# Substitutions in an antibody Fv modelled against a ribosome-associated heat shock protein

The binder covered a surface made mostly of β-strands, where aliphatic and charged side chains lay close together. The target was a ribosome-associated heat shock protein from Thermotogota, implicated in recycling of the 50S subunit.

Target sequence: MRLDKFLKTNRIIKRRTVAQEVAKAGLVKKDGRILKPSYEVKPGDILEVSYGRRTLKILVTDDMKYQILEERFRGDEDEESN

Starting Fv: VH: QVQLQESGPGLVKPSETLSLTCTVSGGSISSSSYSWGWIRQPPGKGLEWIGSIFYSGTAYYNPSLKSRVTISVDTSKNQFSLKMNSMTAADTAVYYCARGGPLGTGSGGWRSSNLFAYWGQGTLVTVSS VL: QSALTQPPSVSGAPGQRVAISCTGSSANIGSNSYVHWYQQLPRTAPKLLIYGNSNRASGVPDRFSGSQSGTSASLVITGLQPEDEADYFCQSFDYSNVEAVFGTGTKVTVL

Here is the predicted structure of the unmutated complex.
């Protein structure tokens, strides 16, 4: 499954054209390497997706869905700590 | 308030399979926010992560143990389990179950499935011939 | 076997400052993986102390602090108290190997 389709199908990014733009902008990575929109997603991949203030690190599952390993919103990092 | 409790045999013979269960109470195992982990500690030594599972059945494992470990979830019983094959004396340890994930509702923009904030009391498993 | 490196022991008198280093690699701490710290009192389960490099867990005194830089992290205890005598473990995650990695552990002794 293409990366842009995977992101849209799993509702990580609502619109497929936006998913393509996000990947082209270098905001989707695997092992620190930028992925093209046409990248073939595989089960077991760990993907890092940055869009807006949201950063996700996800594990791709055998059914081409995902589990969140880490989710973070930029600007919220230390507000709970005190 | 979530609580975790390990159960299973305290003694296992060499070459046999360890089977442990963690019962979760005060909260549901069926949540996409949390992962469910097994960590062990040989007496007088450090912590070793064995593996974790999401309630969907997706698991990930310590690469050095992966060939002989299976973690499973039973959502109807609010439990998750560990099986470890081919036990040896080196596997003698306290075995903990733990919940990974956010500290509570509304965790100010920070979440990780590998943050273990809740632990069971641990159960000693001795491998002895 | 993967592990983050910690000193085996540190010691200090009551009221003093101790620091515990946690050294990883580019695959874990150096890849912006967060560092968490656990306190383990004798014969008890580990207890979360610091999460996300520097955030104190609920009920943890502010004499405990954490930091991260490069491939390393540090836990600092100021105003050392007798009840701080325990084992301390750092923990991070290796996203390349899909592995939670604990530190080797540090025994803190209060003199």
């Amino acid at each position: 499954m293409r990366l842009d389709k995977f992101l849209k199908t799993n509702r990580i990014i609502k619109r497929r054209t936006v998913a393509q733009e996000v990947a082209k902008a270098g905001l989707v990575k695997k092992d620190g390497r930028i992925l093209k929109p046409s990248y073939e997603v595989k089960p077991g991949d760990i993907l890092e997706v940055s869009y807006g203030r949201r950063t996700l690190k996800i594990l791709v599952t055998d059914d081409m869905k995902y589990q969140i390993l880490e989710e973070r919103f930029r600007g919220d990092e230390d507000e709970e700590s005190n | 308030q979530v609580q975790l409790q390990e159960s299973g045999p305290g003694l296992v013979k060499p070459s046999e399979t360890l089977s442990l269960t963690c019962t979760v109470s005060g909260g549901s195992i069926s949540s996409s926010s949390y992962s469910w982990g097994w960590i062990r500690q040989p007496p007088g030594k450090g912590l070793e992560w064995i593996g974790s599972i999401f309630y969907s059945g997706t698991a990930y494992y310590n690469p050095s143990l992966k060939s002989r470990v299976t973690i499973s979830v039973d959502t109807s019983k609010n439990q998750f389990s560990l099986k470890m094959n081919s036990m040896t004396a080196a596997d003698t340890a306290v075995y903990y179950c733990a919940r990974g994930g956010p500290l509570g509702t509304g965790s100010g923009g920070w979440r990780s499935s590998n943050l273990f904030a809740y632990w069971g009391q641990g159960t000693l498993v001795t491998v002895s011939s | 076997q993967s592990a983050l490196t910690q000193p085996p022991s540190v010691s200090g008198a009551p009221g003093q400052r101790v620091a515990i280093s946690c050294t990883g690699s580019s695959a874990n701490i150096g890849s912006n993986s967060y560092v968490h710290w656990y306190q383990q009192l004798p014969r008890t389960a580990p207890k979360l102390l610091i999460y996300g490099n520097s955030n104190r867990a609920s009920g943890v005194p502010d004499r405990f602090s954490g930091s991260q830089s490069g491939t390393s992290a540090s836990l600092v205890i100021t105003g050392l108290q007798p009840e701080d005598e325990a084992d301390y473990f750092c923990q991070s995650f290796d996203y390349s190997n899909v592995e939670a990695v604990f530190g080797t552990g540090t025994k803190v002794t209060v003199l």

All structures and outcomes were computed predictions, and none was confirmed by experiment. Binder residues carry H: (heavy chain) or L: (light chain), numbered sequentially along each chain, and target residues have no prefix. Each design was built from and compared with the reference, the best design up to that point.

Initially, CDR-H3 made backbone hydrogen bonds with L69, E71 and F73. CDR-H2 contacted T61, Q67 and L69, and the light chain reached I46, K57, L69, E70 and R72.

## CDR-H3 and CDR-L1

The first design combined H:W110->F with L:Y34->R. The CDR-H3 tryptophan had only grazed E71, while the CDR-L1 tyrosine had packed against E70 and R72 and hydrogen-bonded to R72. The pair was predicted to stabilize the complex and became the reference. H:F110 packed on E70, as did L:Y95, and H:S112 gained a hydrogen bond to the L69 backbone. L:R34 lay against R72 despite their like charges. The smaller ring may have fitted better, but the two contributions could not be separated.

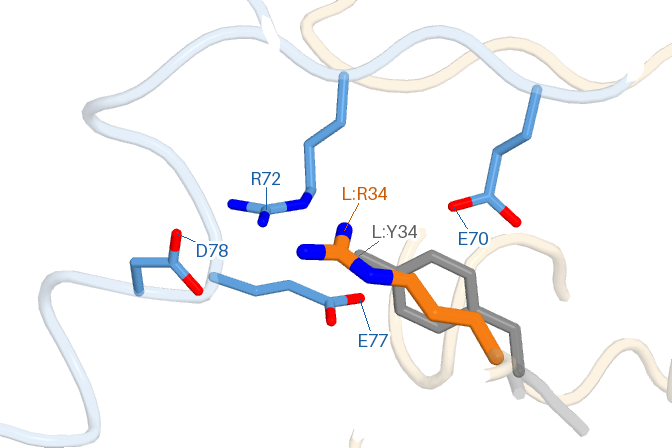
L:Y34->R with target E70, R72, E77 and D78; close-ups show old side chains in gray, new ones in orange and target residues in blue. Throughout, dashed lines are the polar contacts of just the one model drawn; the text counts only contacts that most of the models share.

H:T105->G removed a CDR-H3 side chain that had no steady target contact. The prediction was neutral, and the reference stood. Glycine made no contact either, suggesting that the threonine contributed little.

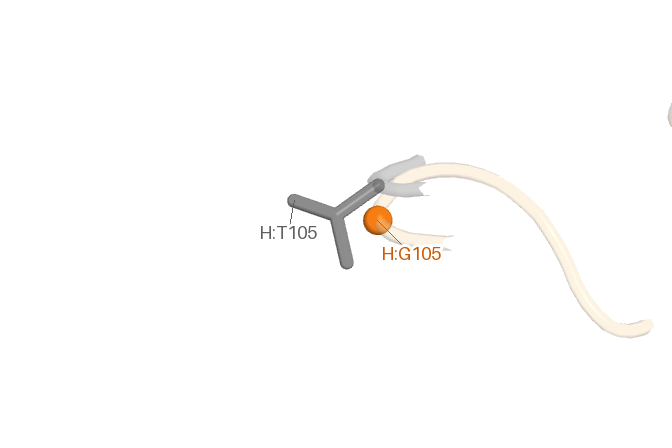
H:T105->G, with no target residue near enough to draw.

In CDR-L1, L:N32->K replaced a residue whose backbone hydrogen-bonded to K57. The design came out about level with the reference and was not kept. The bond persisted, presumably because it did not depend on the side chain.

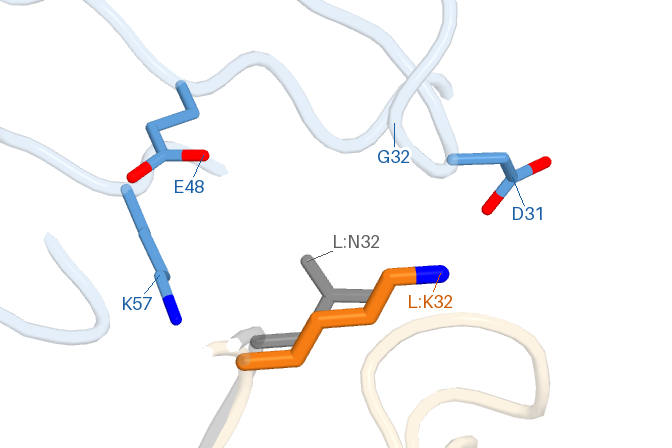
L:N32->K with target D31, G32, E48 and K57.

## CDR-H2 and CDR-L2

H:F54->Y, H:S56->E and L:G52->S were introduced together. In CDR-H2, H:F54 had packed on Q67 and L69 and H:S56 had hydrogen-bonded to Q67; L:G52 had no stable contact. The combination was predicted to be strongly deleterious and was discarded. No reliable binding mode emerged. An added hydroxyl or carboxylate may have been poorly accommodated near L69, although no single substitution could be blamed.

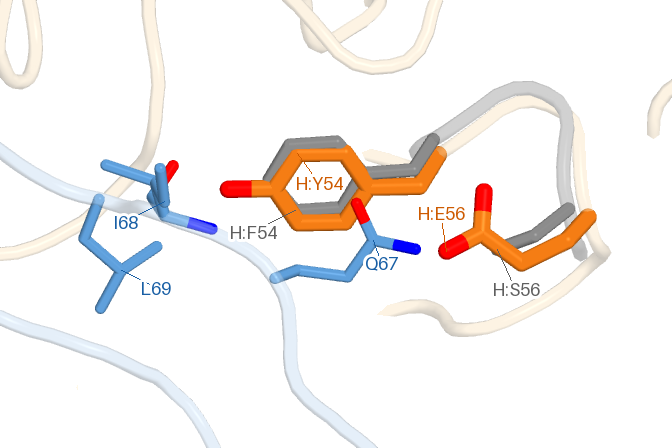
H:F54->Y and H:S56->E, overlaid on the earlier pose, with target Q67, I68 and L69.

L:N55->I placed a hydrophobic residue at a CDR-L2 position without persistent target contacts. Predicted stability was essentially unchanged, so asparagine stayed. Isoleucine also failed to engage the target, which probably explained the indifference.

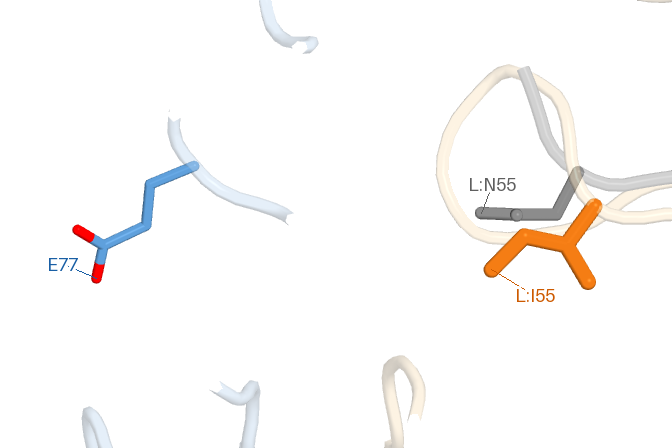
L:N55->I with target E77.

## Around L69 and E70

H:S112->F exchanged the CDR-H3 serine that hydrogen-bonded to the L69 backbone. It was predicted to destabilize the complex severely and was dropped. The binder could not be placed with confidence, plausibly because a phenyl ring was too bulky so close to the target strand.

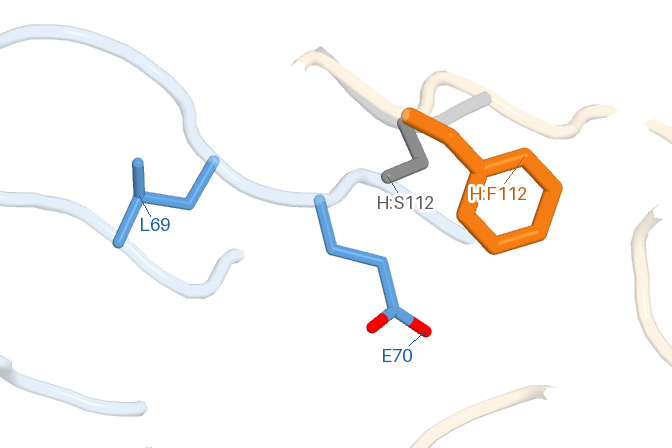
H:S112->F with target L69 and E70.

Another design joined H:S113->R and H:N114->P with the reversion L:R34->Y. H:S113 had packed on L69 and paired with its backbone, H:N114 had brushed L69, and L:R34 had rested on R72. This design fell far behind in the prediction and was not retained. Its pose was uncertain. Arginine might have crowded L69, or proline might have distorted the loop, but neither was examined alone.

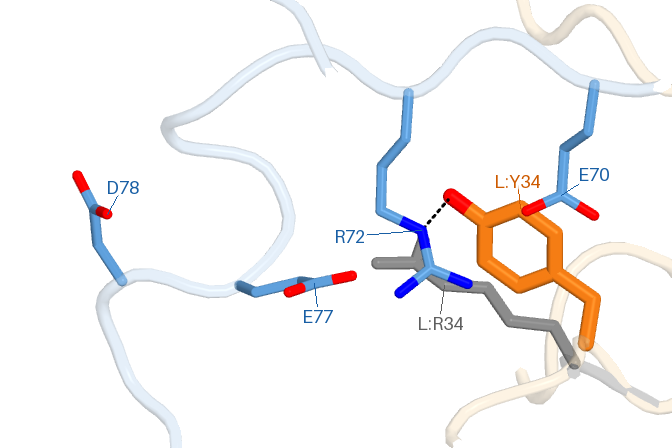
L:R34->Y with target E70, R72, E77 and D78.

H:S113->V changed only the serine that packed and paired with L69. It came out ahead in the prediction and became the reference. Valine preserved both interactions, while L:R34 lost its packing on R72. A compact, β-branched side chain probably suited both the strand-like backbone and the neighbouring leucine.

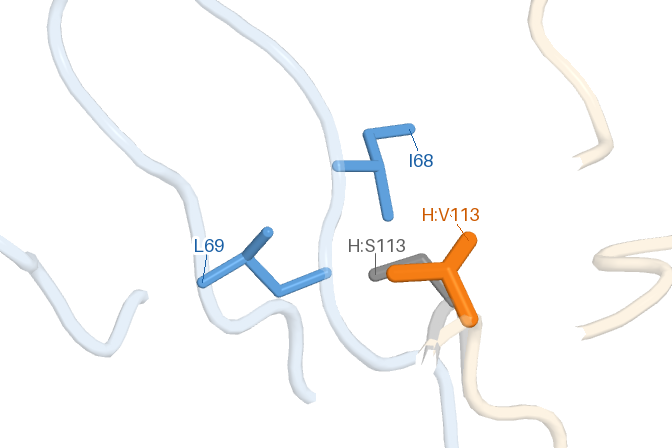
H:S113->V with target I68 and L69.

## The light-chain rim and the contacts around Q67

Three lysines were introduced through L:S31->K, L:N97->K and L:V98->K. L:S31 in CDR-L1 had touched R72 only lightly; in CDR-L3, L:N97 had no steady contact and L:V98 had packed on I46. The set was predicted to be beneficial and was carried forward. Of the three, only L:K98 engaged the target, packing on G44, I46 and L59 and hydrogen-bonding to the G44 backbone. Elsewhere, the H:S32 backbone bonded to Q67 and L:R34 repacked on R72, while the contacts of H:S56 with Q67, H:Y60 with L69 and L:S96 with D31 were lost. Lysine's long aliphatic stem and polar tip seemed suited to position 98, though its effect was not isolated.

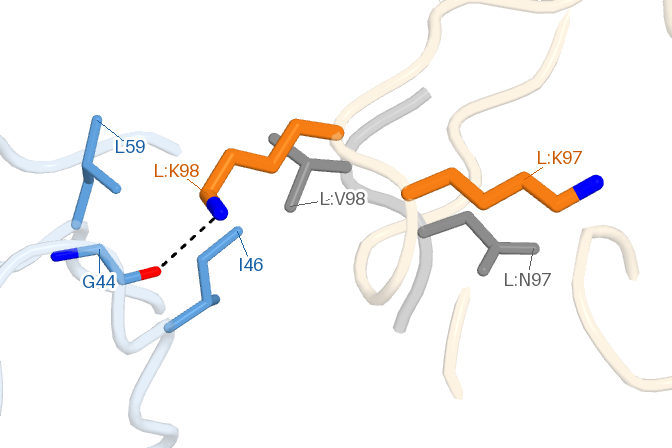
L:V98->K and L:N97->K with target G44, I46 and L59.

H:S112->R was paired with L:N32->L. The serine now made only slight contact with L69 and E70, and the asparagine still bonded to K57 through its backbone. The pair was predicted to be highly destabilizing and was rejected. No dependable pose was found. Crowding at H:112 would have fitted the earlier phenylalanine result, but this design could not distinguish the two substitutions.

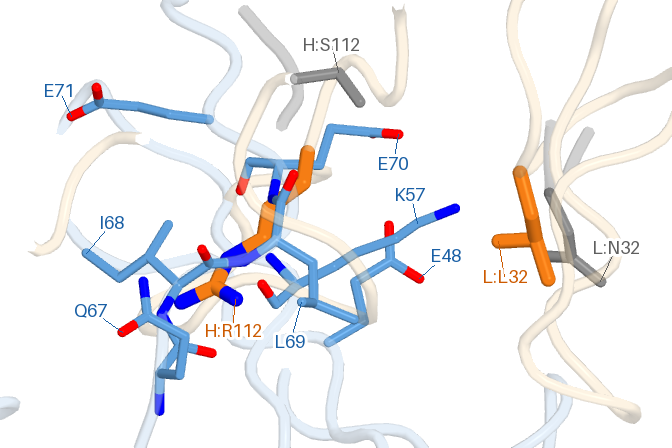
L:N32->L and H:S112->R, overlaid on the earlier pose, with target E48, K57 and Q67 through E71.

H:F54->A removed the CDR-H2 ring that lay on Q67 and L69. The design came out far behind in the prediction, and phenylalanine was kept. The complex no longer had a well-defined arrangement, suggesting that the ring supplied packing that a methyl group could not.

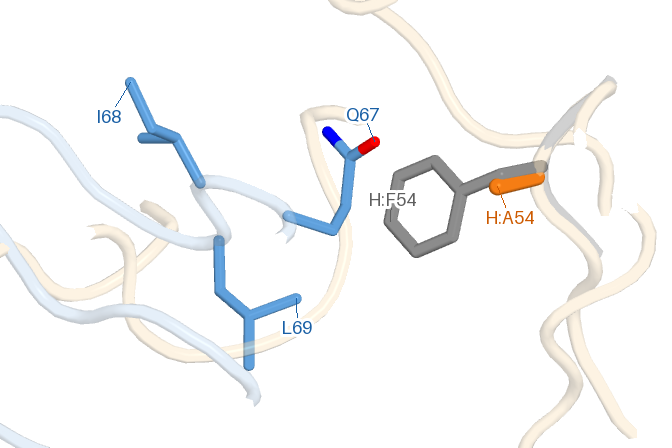
H:F54->A, overlaid on the earlier pose, with target Q67, I68 and L69.

## CDR-H3 and the light-chain loops

H:L115->V shortened a CDR-H3 residue that had no regular contact with the target. It was predicted to stabilize the complex and became the reference. Valine made no steady contact either, so the contacts did not explain the gain.

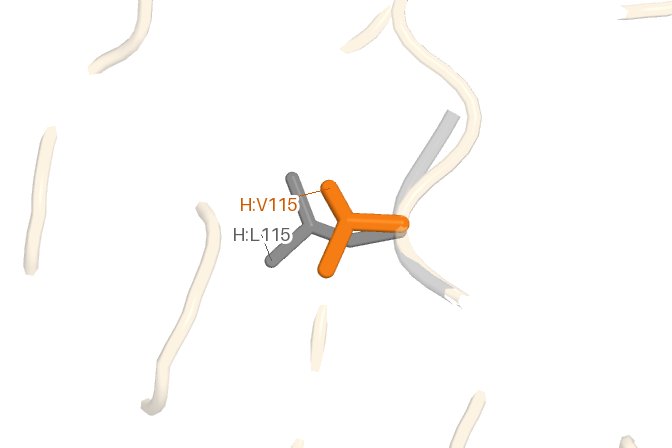
H:L115->V, with no target residue within drawing range.

L:N32->S revisited the residue whose backbone bonded to K57. The substitution was predicted to be neutral and was not adopted. As with lysine, the bond survived, again pointing to a main-chain role.

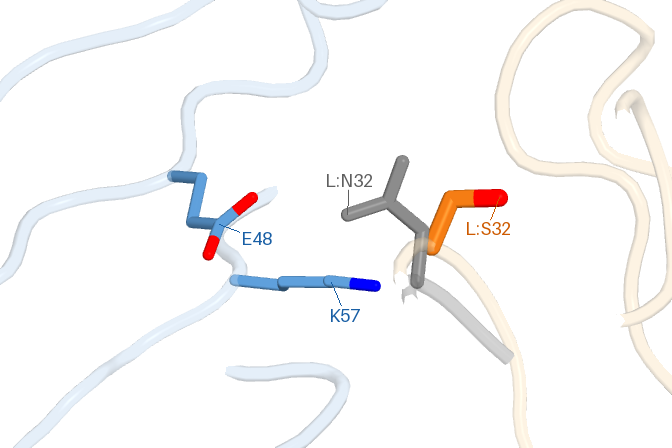
L:N32->S with target E48 and K57.

H:S112->R was then made alone, replacing the serine that skimmed L69 and E70. A large destabilization was predicted, and the reference was unchanged. Again, no credible pose emerged. Arginine could therefore have accounted for the earlier paired result, leaving the effect of L:N32->L unknown. Since aromatic and basic replacements both fared badly, limited space was the likeliest explanation.

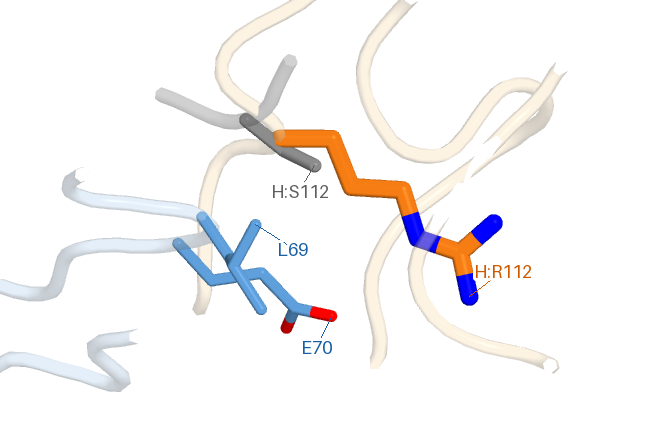
H:S112->R with target L69 and E70.

L:Y95->E replaced the CDR-L3 tyrosine that packed on I46, K57 and L69 and hydrogen-bonded to E70. It was predicted to be deleterious and was set aside. Glutamate still packed on I46 and K57 and formed a salt bridge with K57, but it lost L69 and E70 and sat near the like-charged D31. L:F93 gained packing on I46, while H:T58 lost T61. The salt bridge apparently did not compensate for the ring's broader contacts.

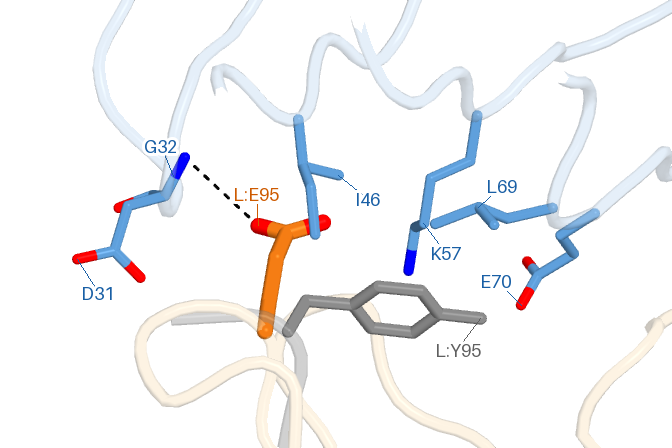
L:Y95->E with target D31, G32, I46, K57, L69 and E70.

## CDR-H3 along the target strand

H:F110->M and H:V113->A altered the phenylalanine then packed on E70 and R72 and the valine packed and paired with L69. The prediction put this design far behind, and it was not kept. Both new residues retained those contacts. However, H:L103 lost its packing on I68, and the backbone bonds from H:S32 to Q67 and H:G104 to E71 disappeared. H:S56 regained Q67, H:Y60 regained L69, and H:R111 formed a salt bridge with E71. A flexible methionine or a smaller alanine may have supported the loop less well.

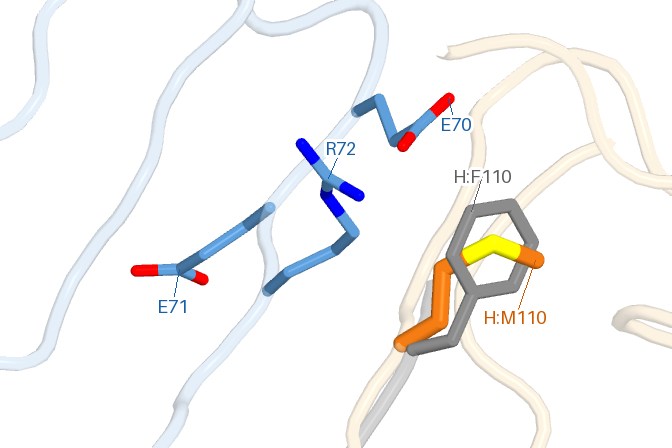
H:F110->M with target E70, E71 and R72.

H:V113->F enlarged the side chain resting on L69. It was predicted to be strongly deleterious, and valine was retained. Phenylalanine kept the backbone bond and packed on both I68 and L69, but the binder shifted. The same H:S32, H:L103 and H:G104 contacts were lost, while the H:Y60 packing and H:R111 salt bridge appeared. The ring probably needed more room than the reference pose allowed.

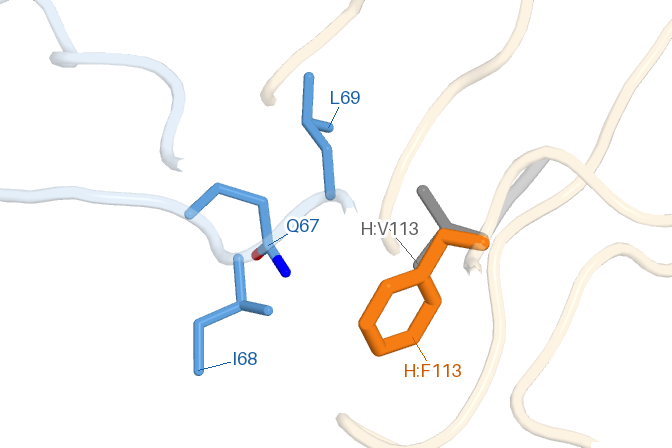
H:V113->F with target Q67, I68 and L69.

## The resulting interface

The best design carried H:W110->F, H:S113->V, H:L115->V, L:S31->K, L:Y34->R, L:N97->K and L:V98->K. It came out far ahead of the starting Fv in the prediction, with a confidently modelled interface.

Final Fv: VH: QVQLQESGPGLVKPSETLSLTCTVSGGSISSSSYSWGWIRQPPGKGLEWIGSIFYSGTAYYNPSLKSRVTISVDTSKNQFSLKMNSMTAADTAVYYCARGGPLGTGSGGFRSVNVFAYWGQGTLVTVSS VL: QSALTQPPSVSGAPGQRVAISCTGSSANIGKNSRVHWYQQLPRTAPKLLIYGNSNRASGVPDRFSGSQSGTSASLVITGLQPEDEADYFCQSFDYSKKEAVFGTGTKVTVL

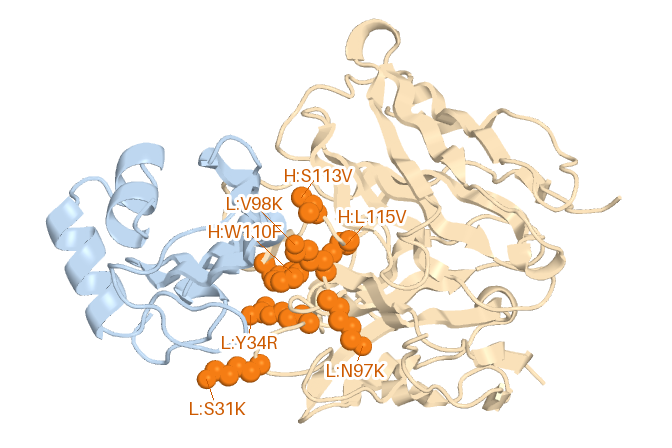
The final complex, with the target in pale blue, the binder in pale orange and side chains differing from the start as orange spheres.

The predictions favored a CDR-H3 whose backbone paired with L69, E71 and F73 through H:V113, H:R111 and H:G109, with H:L103 resting on I68. Beside that pairing, they preferred a small serine at H:112 and a compact valine at H:113. Aromatic side chains were favored at H:54, over Q67 and L69, and at L:95, across I46, K57, L69 and E70.

H:F110 against E70 and R72, L:R34 against R72, and L:K98 across G44, I46 and L59 belonged to favored combinations, although their individual contributions remained unresolved. Valine was preferred at H:115 without a steady target contact, while H:105, L:32 and L:55 tolerated the single substitutions examined.

The predictions argued against bulky residues at H:112 or H:113, removal of the H:F54 ring, and an acid at L:95. A new salt bridge did not offset the loss of established packing and hydrogen bonds in any modelled design.